# A nanobody against a Puccinia DUF4219 domain-containing protein

Target, a DUF4219 domain-containing protein from Puccinia, possibly one domain of it: MSIPNPLKTLTTDNQNTNSQKKESNMEKISSTILKTALEAIPLLTSDNYTLWRNRMDNMLDLQGLRDSLTSELGTLTTSDDVSLRTIITSKLDSSIHPNVINHENEKNTRKIWSSITDYFASTQPANRARVFNELLDLTFN

Starting nanobody: QVQLVESGGGLVQAGGSLRLSCAASGFTVSNYAMYWYRQAPGKEREWVAAISSLLGIPEYADSVKGRFTISRDNAKNTVYLQMNSLKPEDTAVYYCYVFDGGPYWGQGTQVTVSA

This is the structural model for those sequences.
Amino acid sequence: MSIPNPLKTLTTDNQNTNSQKKESNMEKISSTILKTALEAIPLLTSDNYTLWRNRMDNMLDLQGLRDSLTSELGTLTTSDDVSLRTIITSKLDSSIHPNVINHENEKNTRKIWSSITDYFASTQPANRARVFNELLDLTFN
Amino acid sequence: QVQLVESGGGLVQAGGSLRLSCAASGFTVSNYAMYWYRQAPGKEREWVAAISSLLGIPEYADSVKGRFTISRDNAKNTVYLQMNSLKPEDTAVYYCYVFDGGPYWGQGTQVTVSA
Repeated sequence: MSIPNPLKTLTTDNQNTNSQKKESNMEKISSTILKTALEAIPLLTSDNYTLWRNRMDNMLDLQGLRDSLTSELGTLTTSDDVSLRTIITSKLDSSIHPNVINHENEKNTRKIWSSITDYFASTQPANRARVFNELLDLTFN
Repeated sequence: QVQLVESGGGLVQAGGSLRLSCAASGFTVSNYAMYWYRQAPGKEREWVAAISSLLGIPEYADSVKGRFTISRDNAKNTVYLQMNSLKPEDTAVYYCYVFDGGPYWGQGTQVTVSA
């Protein structure tokens, strides 16, 4: 076994060479998919929350960050907090940003995410439609 | 299913080095933040190091900065903790950790640093 240097060399060189090439190809594919997901996230406005949220969730799932961001038990590394905060805030329209970002949450991405979720939970069309229907009932009764 | 298996622990003299490995299955390590924790006898489990998901940036507890290095090998789906200049205070069970729909811990590997 000590003599089959071709097995050792072939295993080491071929594995290292194939592993480096295979890893490089996989990194290129993953980077392209992530770039596509990021580019697919529109600027958040009052009219497109469901689409924005869906595309944001897809990007987060690609990097195993959705549960870390949204779960009560989730945590983020310092680097991921900064990176996600940068991505999320770059995708907020100027009409939305001041309604969801404030002094208390501006450096905590999990808090910013909760603020966005809460803001749109109170303004979703279903909630507005329900309130409107209640007003109509009072008017005609 | 998510599984984490640590290895590479052992007995080492102060000033020595060890490399811990965390072999992961059920997920791709490059798509997640990966963490090392440790627990010394009679103490609470404490964070040691992490490698971030998006940029792969290593982060360290102050007690290990400059001595420990976290890295990953995506082809082997494995995370490493290179531990240099070991001190008796580093004696602990070391755990690999990932959060993927919930917390997942490995079984741990014992590191013992003799004076």

The site centres on the target's G74–T77 loop and the helices on either side, which carry Q63, L65 and D67 on one side and T78–L84 on the other. All structures and binding effects here are a prediction model's estimates, not measurements.

Numbering is sequential along each chain, without an antibody scheme. Substitutions are always in the binder, and each mutant is built on and compared with the baseline, the best design so far.

## The CDRs across the site

The first mutant is L55P+F99I. In CDR2, L55 grazes target S79 and S83; in CDR3, F99 lies against target D67, S68, S71, L73 and G74. On the matter of this pair, predicted binding suffers greatly. No reliable complex forms. Proline may strain CDR2, or isoleucine may fail to cover the ring's patch, but the effects cannot be separated.

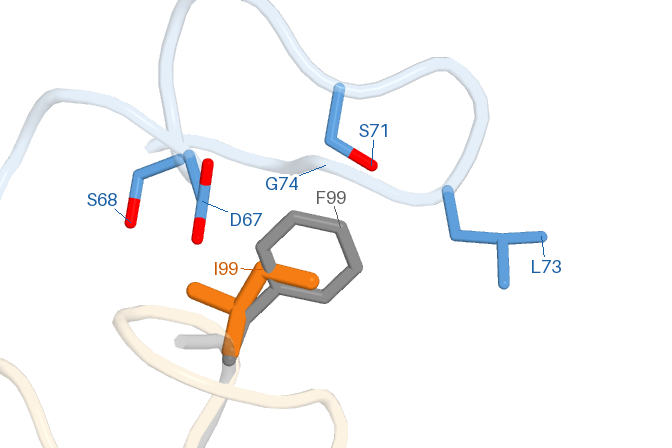
F99I beside target D67, S68, S71, L73 and G74, with the old side chain gray, the new one orange and the target blue. Dashes in these pictures mark polar contacts in a single prediction; the text counts only contacts that most of the models share.

Next is A33Q+L54F. A33 in CDR1 just reaches target T77 and D80, while L54 in CDR2 rests on target Q63, L65, S83 and L84. As a result of these substitutions, predicted affinity is gained, and the mutant becomes the baseline.

The pose shifts, and binder S52 loosens from target T77. Q33 fits against target L65, L76, T77 and D80, hydrogen-bonding to the S68 and T77 side chains and the T75 and T77 backbone. F54 keeps the backbone bond to target D80 and adds contact with L34 and I87. An amide among polar partners and a larger ring among hydrophobic ones could both help.

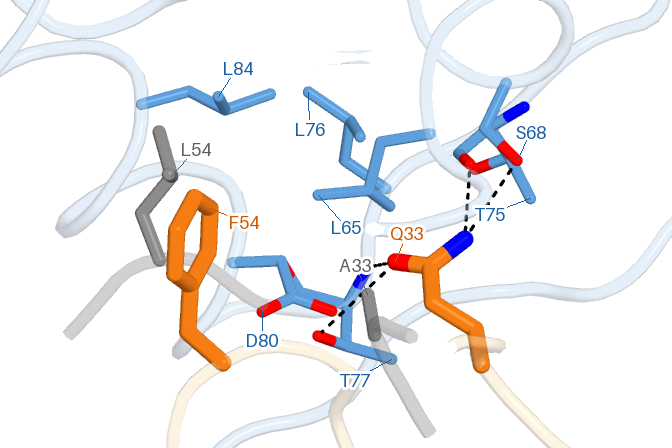
A33Q and L54F with target L65, S68, T75–T77, D80 and L84.

N31S+Y32S alters CDR1, where N31 makes a backbone-to-backbone hydrogen bond with target G64 and Y32 leans on the same glycine. The pair is predicted to make the nanobody bind better, and is carried forward. In a shifted pose, S31 keeps that bond and meets target Q63, which S32 only brushes; binder Y35 gains a hydrogen bond to target T75. Smaller side chains may let the loop settle more comfortably.

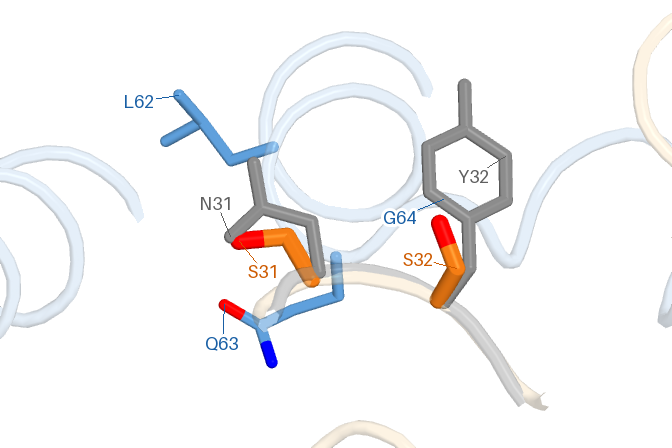
N31S and Y32S beside target L62, Q63 and G64.

## CDR3 and the CDR2 strands

F99K replaces the ring covering target D67, S68, S71, L73 and G74. Here, modelled binding suffers badly, and the binder finds no dependable placement. Although lysine could pair with target D67, the patch probably needs a broad, flat face more than a charge.

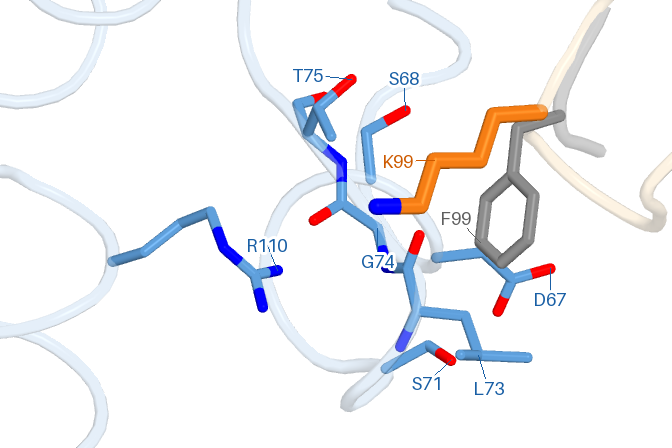
F99K, laid onto the baseline pose, near target D67, S68, S71, L73–T75 and R110.

S52E+E59N changes both sides of CDR2. S52 skims target T77, S79 and D80; E59 contacts T77 and T78 and hydrogen-bonds to the T78 and S79 backbone. As a result, much predicted affinity is lost, with no trustworthy pose. A glutamate at 52 would crowd the acidic target D80, and a shorter, neutral asparagine may miss the backbone groups. Either could be responsible.

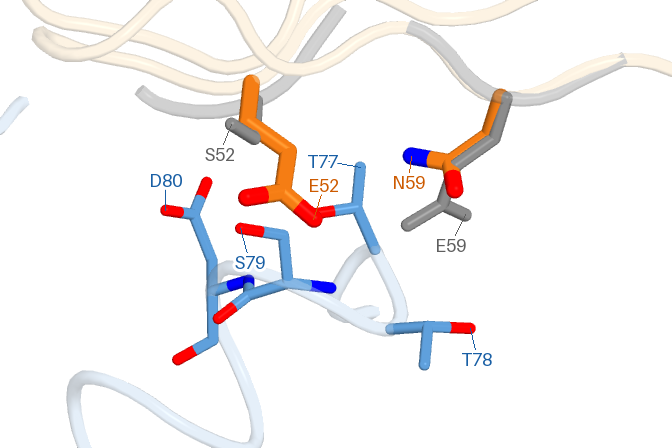
S52E and E59N, laid onto the baseline pose, beside target T77–D80.

In A50K+F99Y, the CDR2 alanine lightly touches target T77, and the phenylalanine covers its patch between target D67 and G74. These substitutions make the binder, by prediction, bind far worse. The complex is too uncertain to yield contacts. Lysine is the more drastic change and may not fit beside target T77, though this pair alone cannot show that.

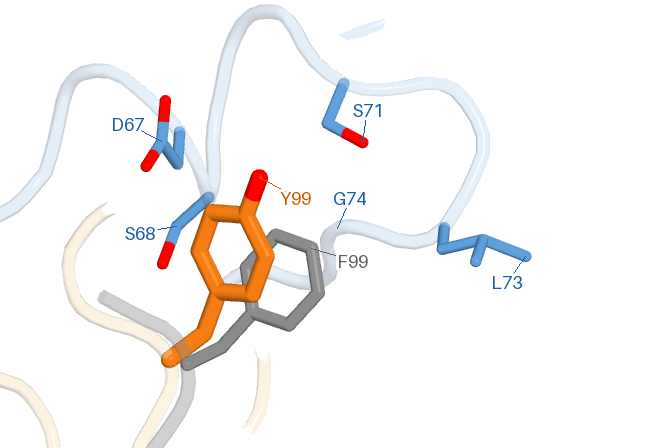
F99Y, laid onto the baseline pose, with target D67, S68, S71, L73 and G74.

## Around the target's T77–S79 stretch

L55G removes a CDR2 side chain that only grazes target S79 and S83. For this substitution, computed binding improves, and the mutant becomes the baseline. G55 has no lasting contact with the target, so contacts do not explain the gain. Glycine may ease the turn next to binder F54.

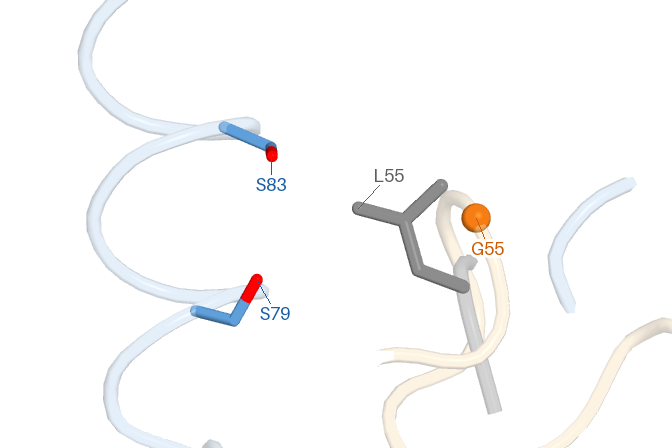
L55G near target S79 and S83.

Y35S+E59L alters the CDR1 tyrosine resting on target T77 and the glutamate bonded to target T78 and S79. With these changes, predicted affinity falls steeply, and no convincing complex emerges. Leucine's side chain cannot accept hydrogen bonds and serine offers little surface, so both may weaken the hold on this stretch.

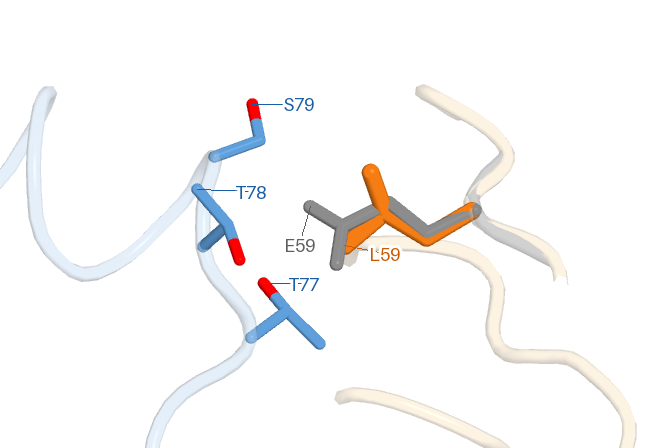
E59L, laid onto the baseline pose, beside target T77–S79.

Y35R+I57L changes the same tyrosine over target T77, along with the CDR2 isoleucine against target S79. The resulting nanobody is expected to bind far worse. The pose moves; L57 still meets target S79, while R35 hydrogen-bonds to target T75 but leaves T77. That bond seems a poor trade for the ring, although I57L may contribute.

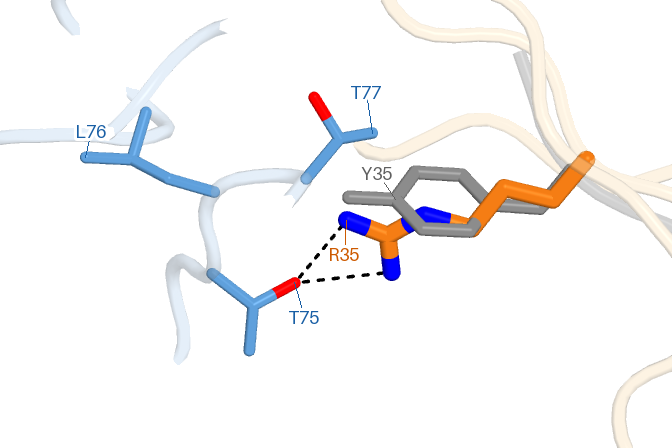
Y35R beside target T75–T77.

S31G+E59N involves the serine touching target Q63 and bonded to G64, plus the glutamate at target T77–S79. On the matter of this pair, predicted binding suffers heavily, and the placement is unreliable. Every mutant so far lacking E59 shares this result. That suggests its carboxylate matters, but each also carries another substitution.

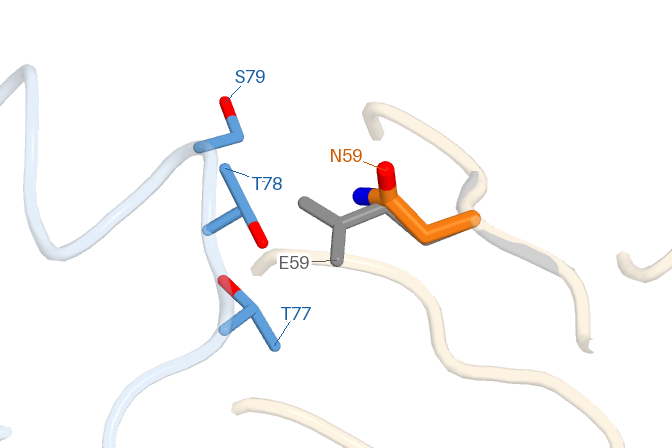
E59N, laid onto the baseline pose, with target T77–S79.

S31G+Q33A trims the serine at target Q63 and the glutamine bonded to target S68, T75 and T77. As a result, a great deal of modelled affinity is lost. In the shifted pose, G31 keeps its backbone bond to target G64 but loses Q63, and A33 merely skims T77 and D80. Losing the glutamine's hydrogen bonds is the likelier cause, though it is not isolated.

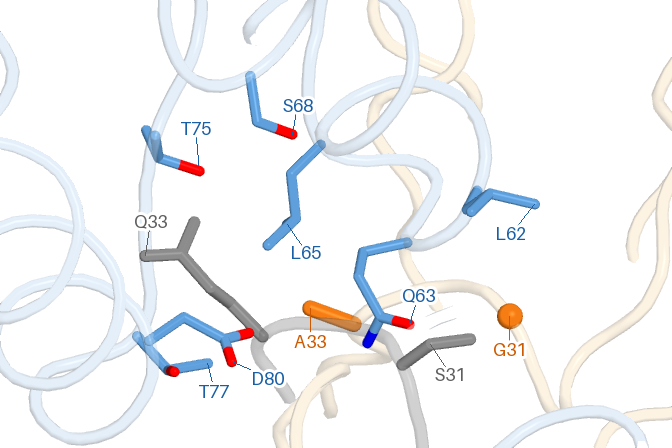
S31G and Q33A with target L62, Q63, L65, S68, T75, T77 and D80.

S52K lengthens the CDR2 serine that lies just within reach of target T77, S79 and D80. It is predicted to make the binder much weaker, leaving no credible pose. Since neither lysine here nor glutamate in the earlier pair is accommodated, limited room is a better guess than charge.

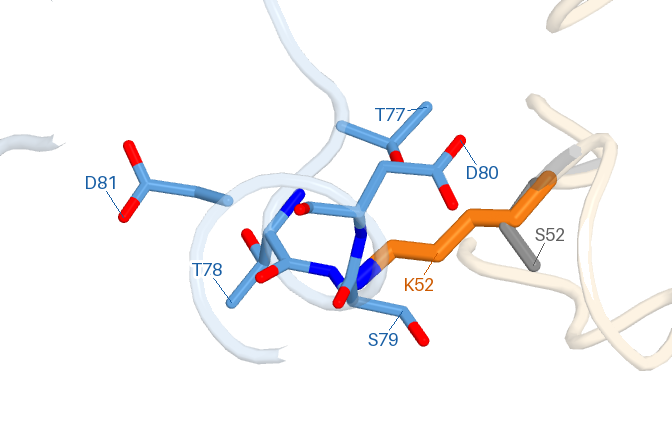
S52K, laid onto the baseline pose, near target T77–D81.

## The rim and neighbouring contacts

S30R changes a CDR1 serine with no regular target contact. In this case, predicted binding is essentially unaffected, and the baseline stays. R30 brushes target M26, E27 and S30, and binder S31 gains a hydrogen bond to the target L62 backbone. The arginine is probably too peripheral for the nearby glutamate to matter.

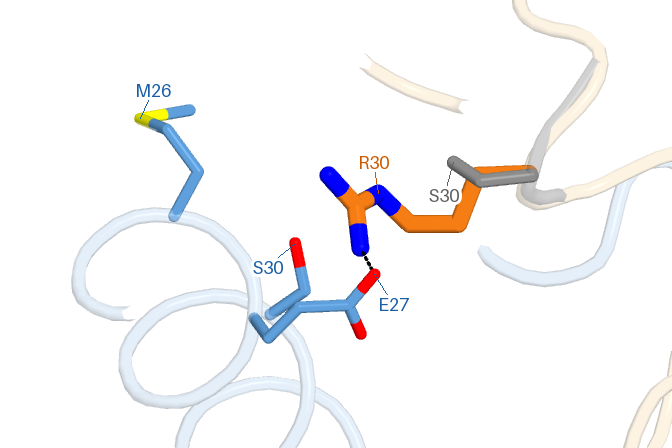
Binder S30R near target M26, E27 and S30.

F54L+I57N alters the ring against target Q63, L65, S83, L84 and I87, and the isoleucine on target S79. Following these substitutions, predicted affinity drops sharply. The pose shifts, L54 falls short of target I87, and N57 leaves S79 for target Q15. New hydrogen bonds from binder S52 to target T77 and binder S53 to target Q63 do not compensate. Reduced hydrophobic contact at either position could explain the loss.

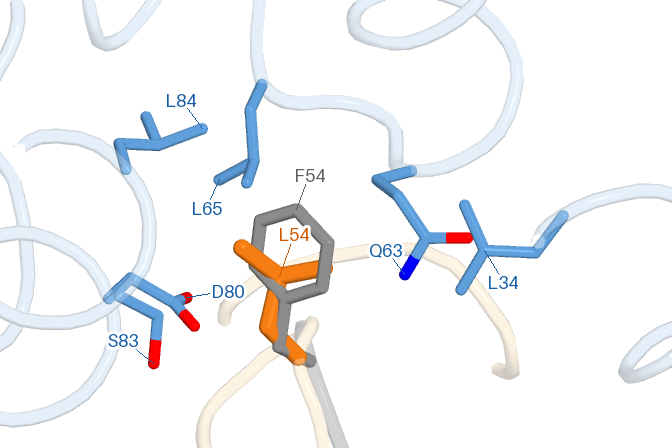
F54L, with the old binder laid onto the new pose, among target L34, Q63, L65, D80, S83 and L84.

I57V+F99Y changes the isoleucine on target S79 and the ring now covering target D67, S71, L73 and G74. The pair is modelled to make the nanobody bind no differently, and is not kept. Both new residues retain those contacts, while binder D73 is no longer close to the like-charged target E23. Tyrosine appears acceptable at 99, which points to A50K as the problem in A50K+F99Y.

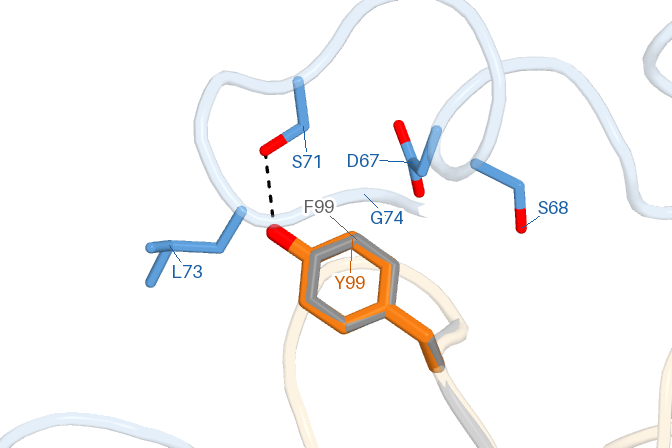
F99Y, with the old binder laid onto the new pose, beside target D67, S68, S71, L73 and G74.

Y35S+D100Y replaces the tyrosine on target T77 and a CDR3 aspartate close to the like-charged target D67. As for this combination, computed binding suffers. S35 loses touch with the target, and Y100 only grazes D67. Any relief from repulsion seems outweighed by losing the ring at 35. The milder decline than with Y35S+E59L also fits a role for E59.

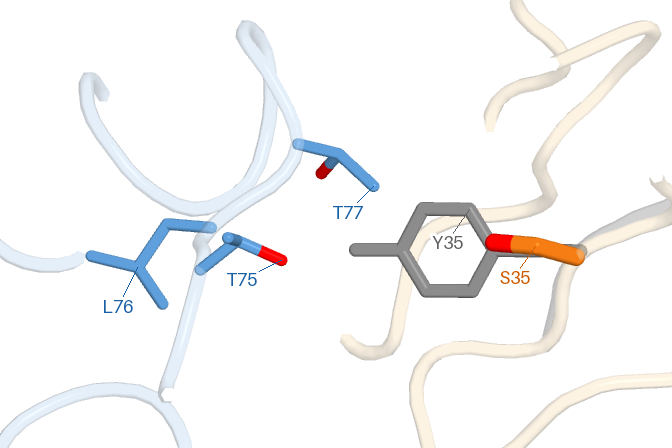
Y35S near target T75–T77.

I57V alone shortens the side chain on target S79. As a result, predicted affinity is neither gained nor lost, and the baseline stands. V57 keeps the contact, and binder D73 again parts from target E23 without evident benefit. A smaller branched side chain apparently suffices.

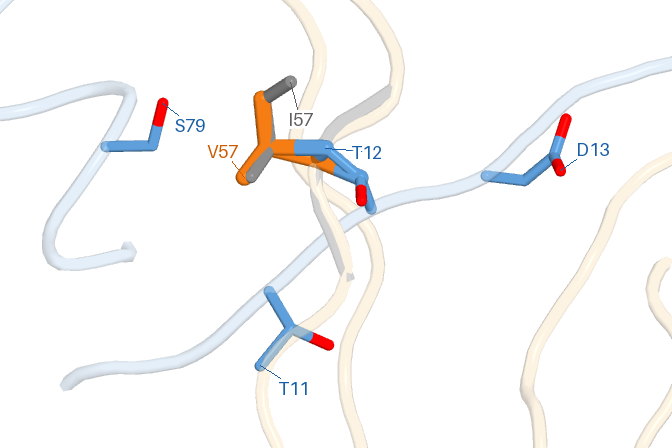
I57V, with the old binder laid onto the new pose, near target T11–D13 and S79.

S31N+S32P changes the CDR1 serines next to target Q63, the first of which also bonds to target G64. These substitutions make the binder, as modelled, bind worse. The pose shifts: N31 loses the G64 bond and only brushes Q63, P32 makes no stable contact, and binder V29 meets G64 instead. Asparagine makes that bond in the starting design, so proline reshaping the loop is a plausible cause.

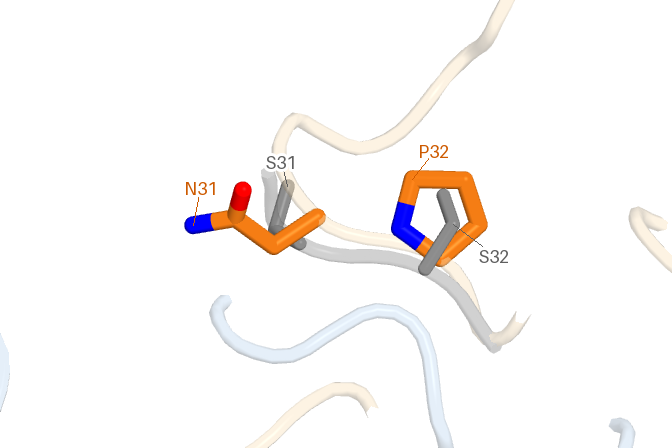
S31N and S32P, with the old binder laid onto the new pose and no target residue close enough to draw.

## What the target wants

The best design carries N31S+Y32S+A33Q+L54F+L55G: QVQLVESGGGLVQAGGSLRLSCAASGFTVSSSQMYWYRQAPGKEREWVAAISSFGGIPEYADSVKGRFTISRDNAKNTVYLQMNSLKPEDTAVYYCYVFDGGPYWGQGTQVTVSA

It is predicted to bind far better than the starting nanobody, with a confidently modelled interface.

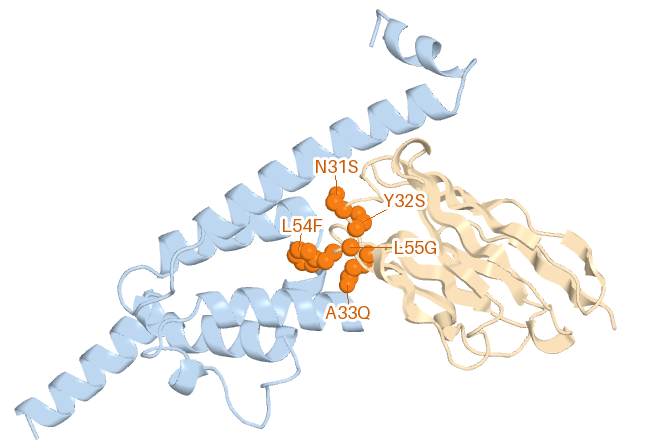
The final complex, with the target pale blue, the binder pale orange and side chains that differ from the start as orange spheres.

The predictions favor polar side chains that reach the target's loop and adjoining backbone: binder Q33 at target S68, T75 and T77, and binder E59 at target T78 and S79. They favor aromatic rings at binder 35 over target T77, at 54 against target L65, L84 and I87, and at 99 across target D67–G74, where phenylalanine or tyrosine serves. Support for positions 33, 35, 54 and 59 comes only from paired substitutions.

Around these, the predictions favor small residues at binder 31, 32, 50 and 52, glycine at 55, and isoleucine or valine at 57. The favored pose also keeps hydrogen bonds from binder S31 to target G64, S53 to Q63 and D80, and G101 to D67.

Best avoided are long charged side chains at 52 and probably 50, lysine at 99, and possibly proline at 32 or 55. Adding a positive charge near the target's acidic residues brings no predicted gain in these mutants.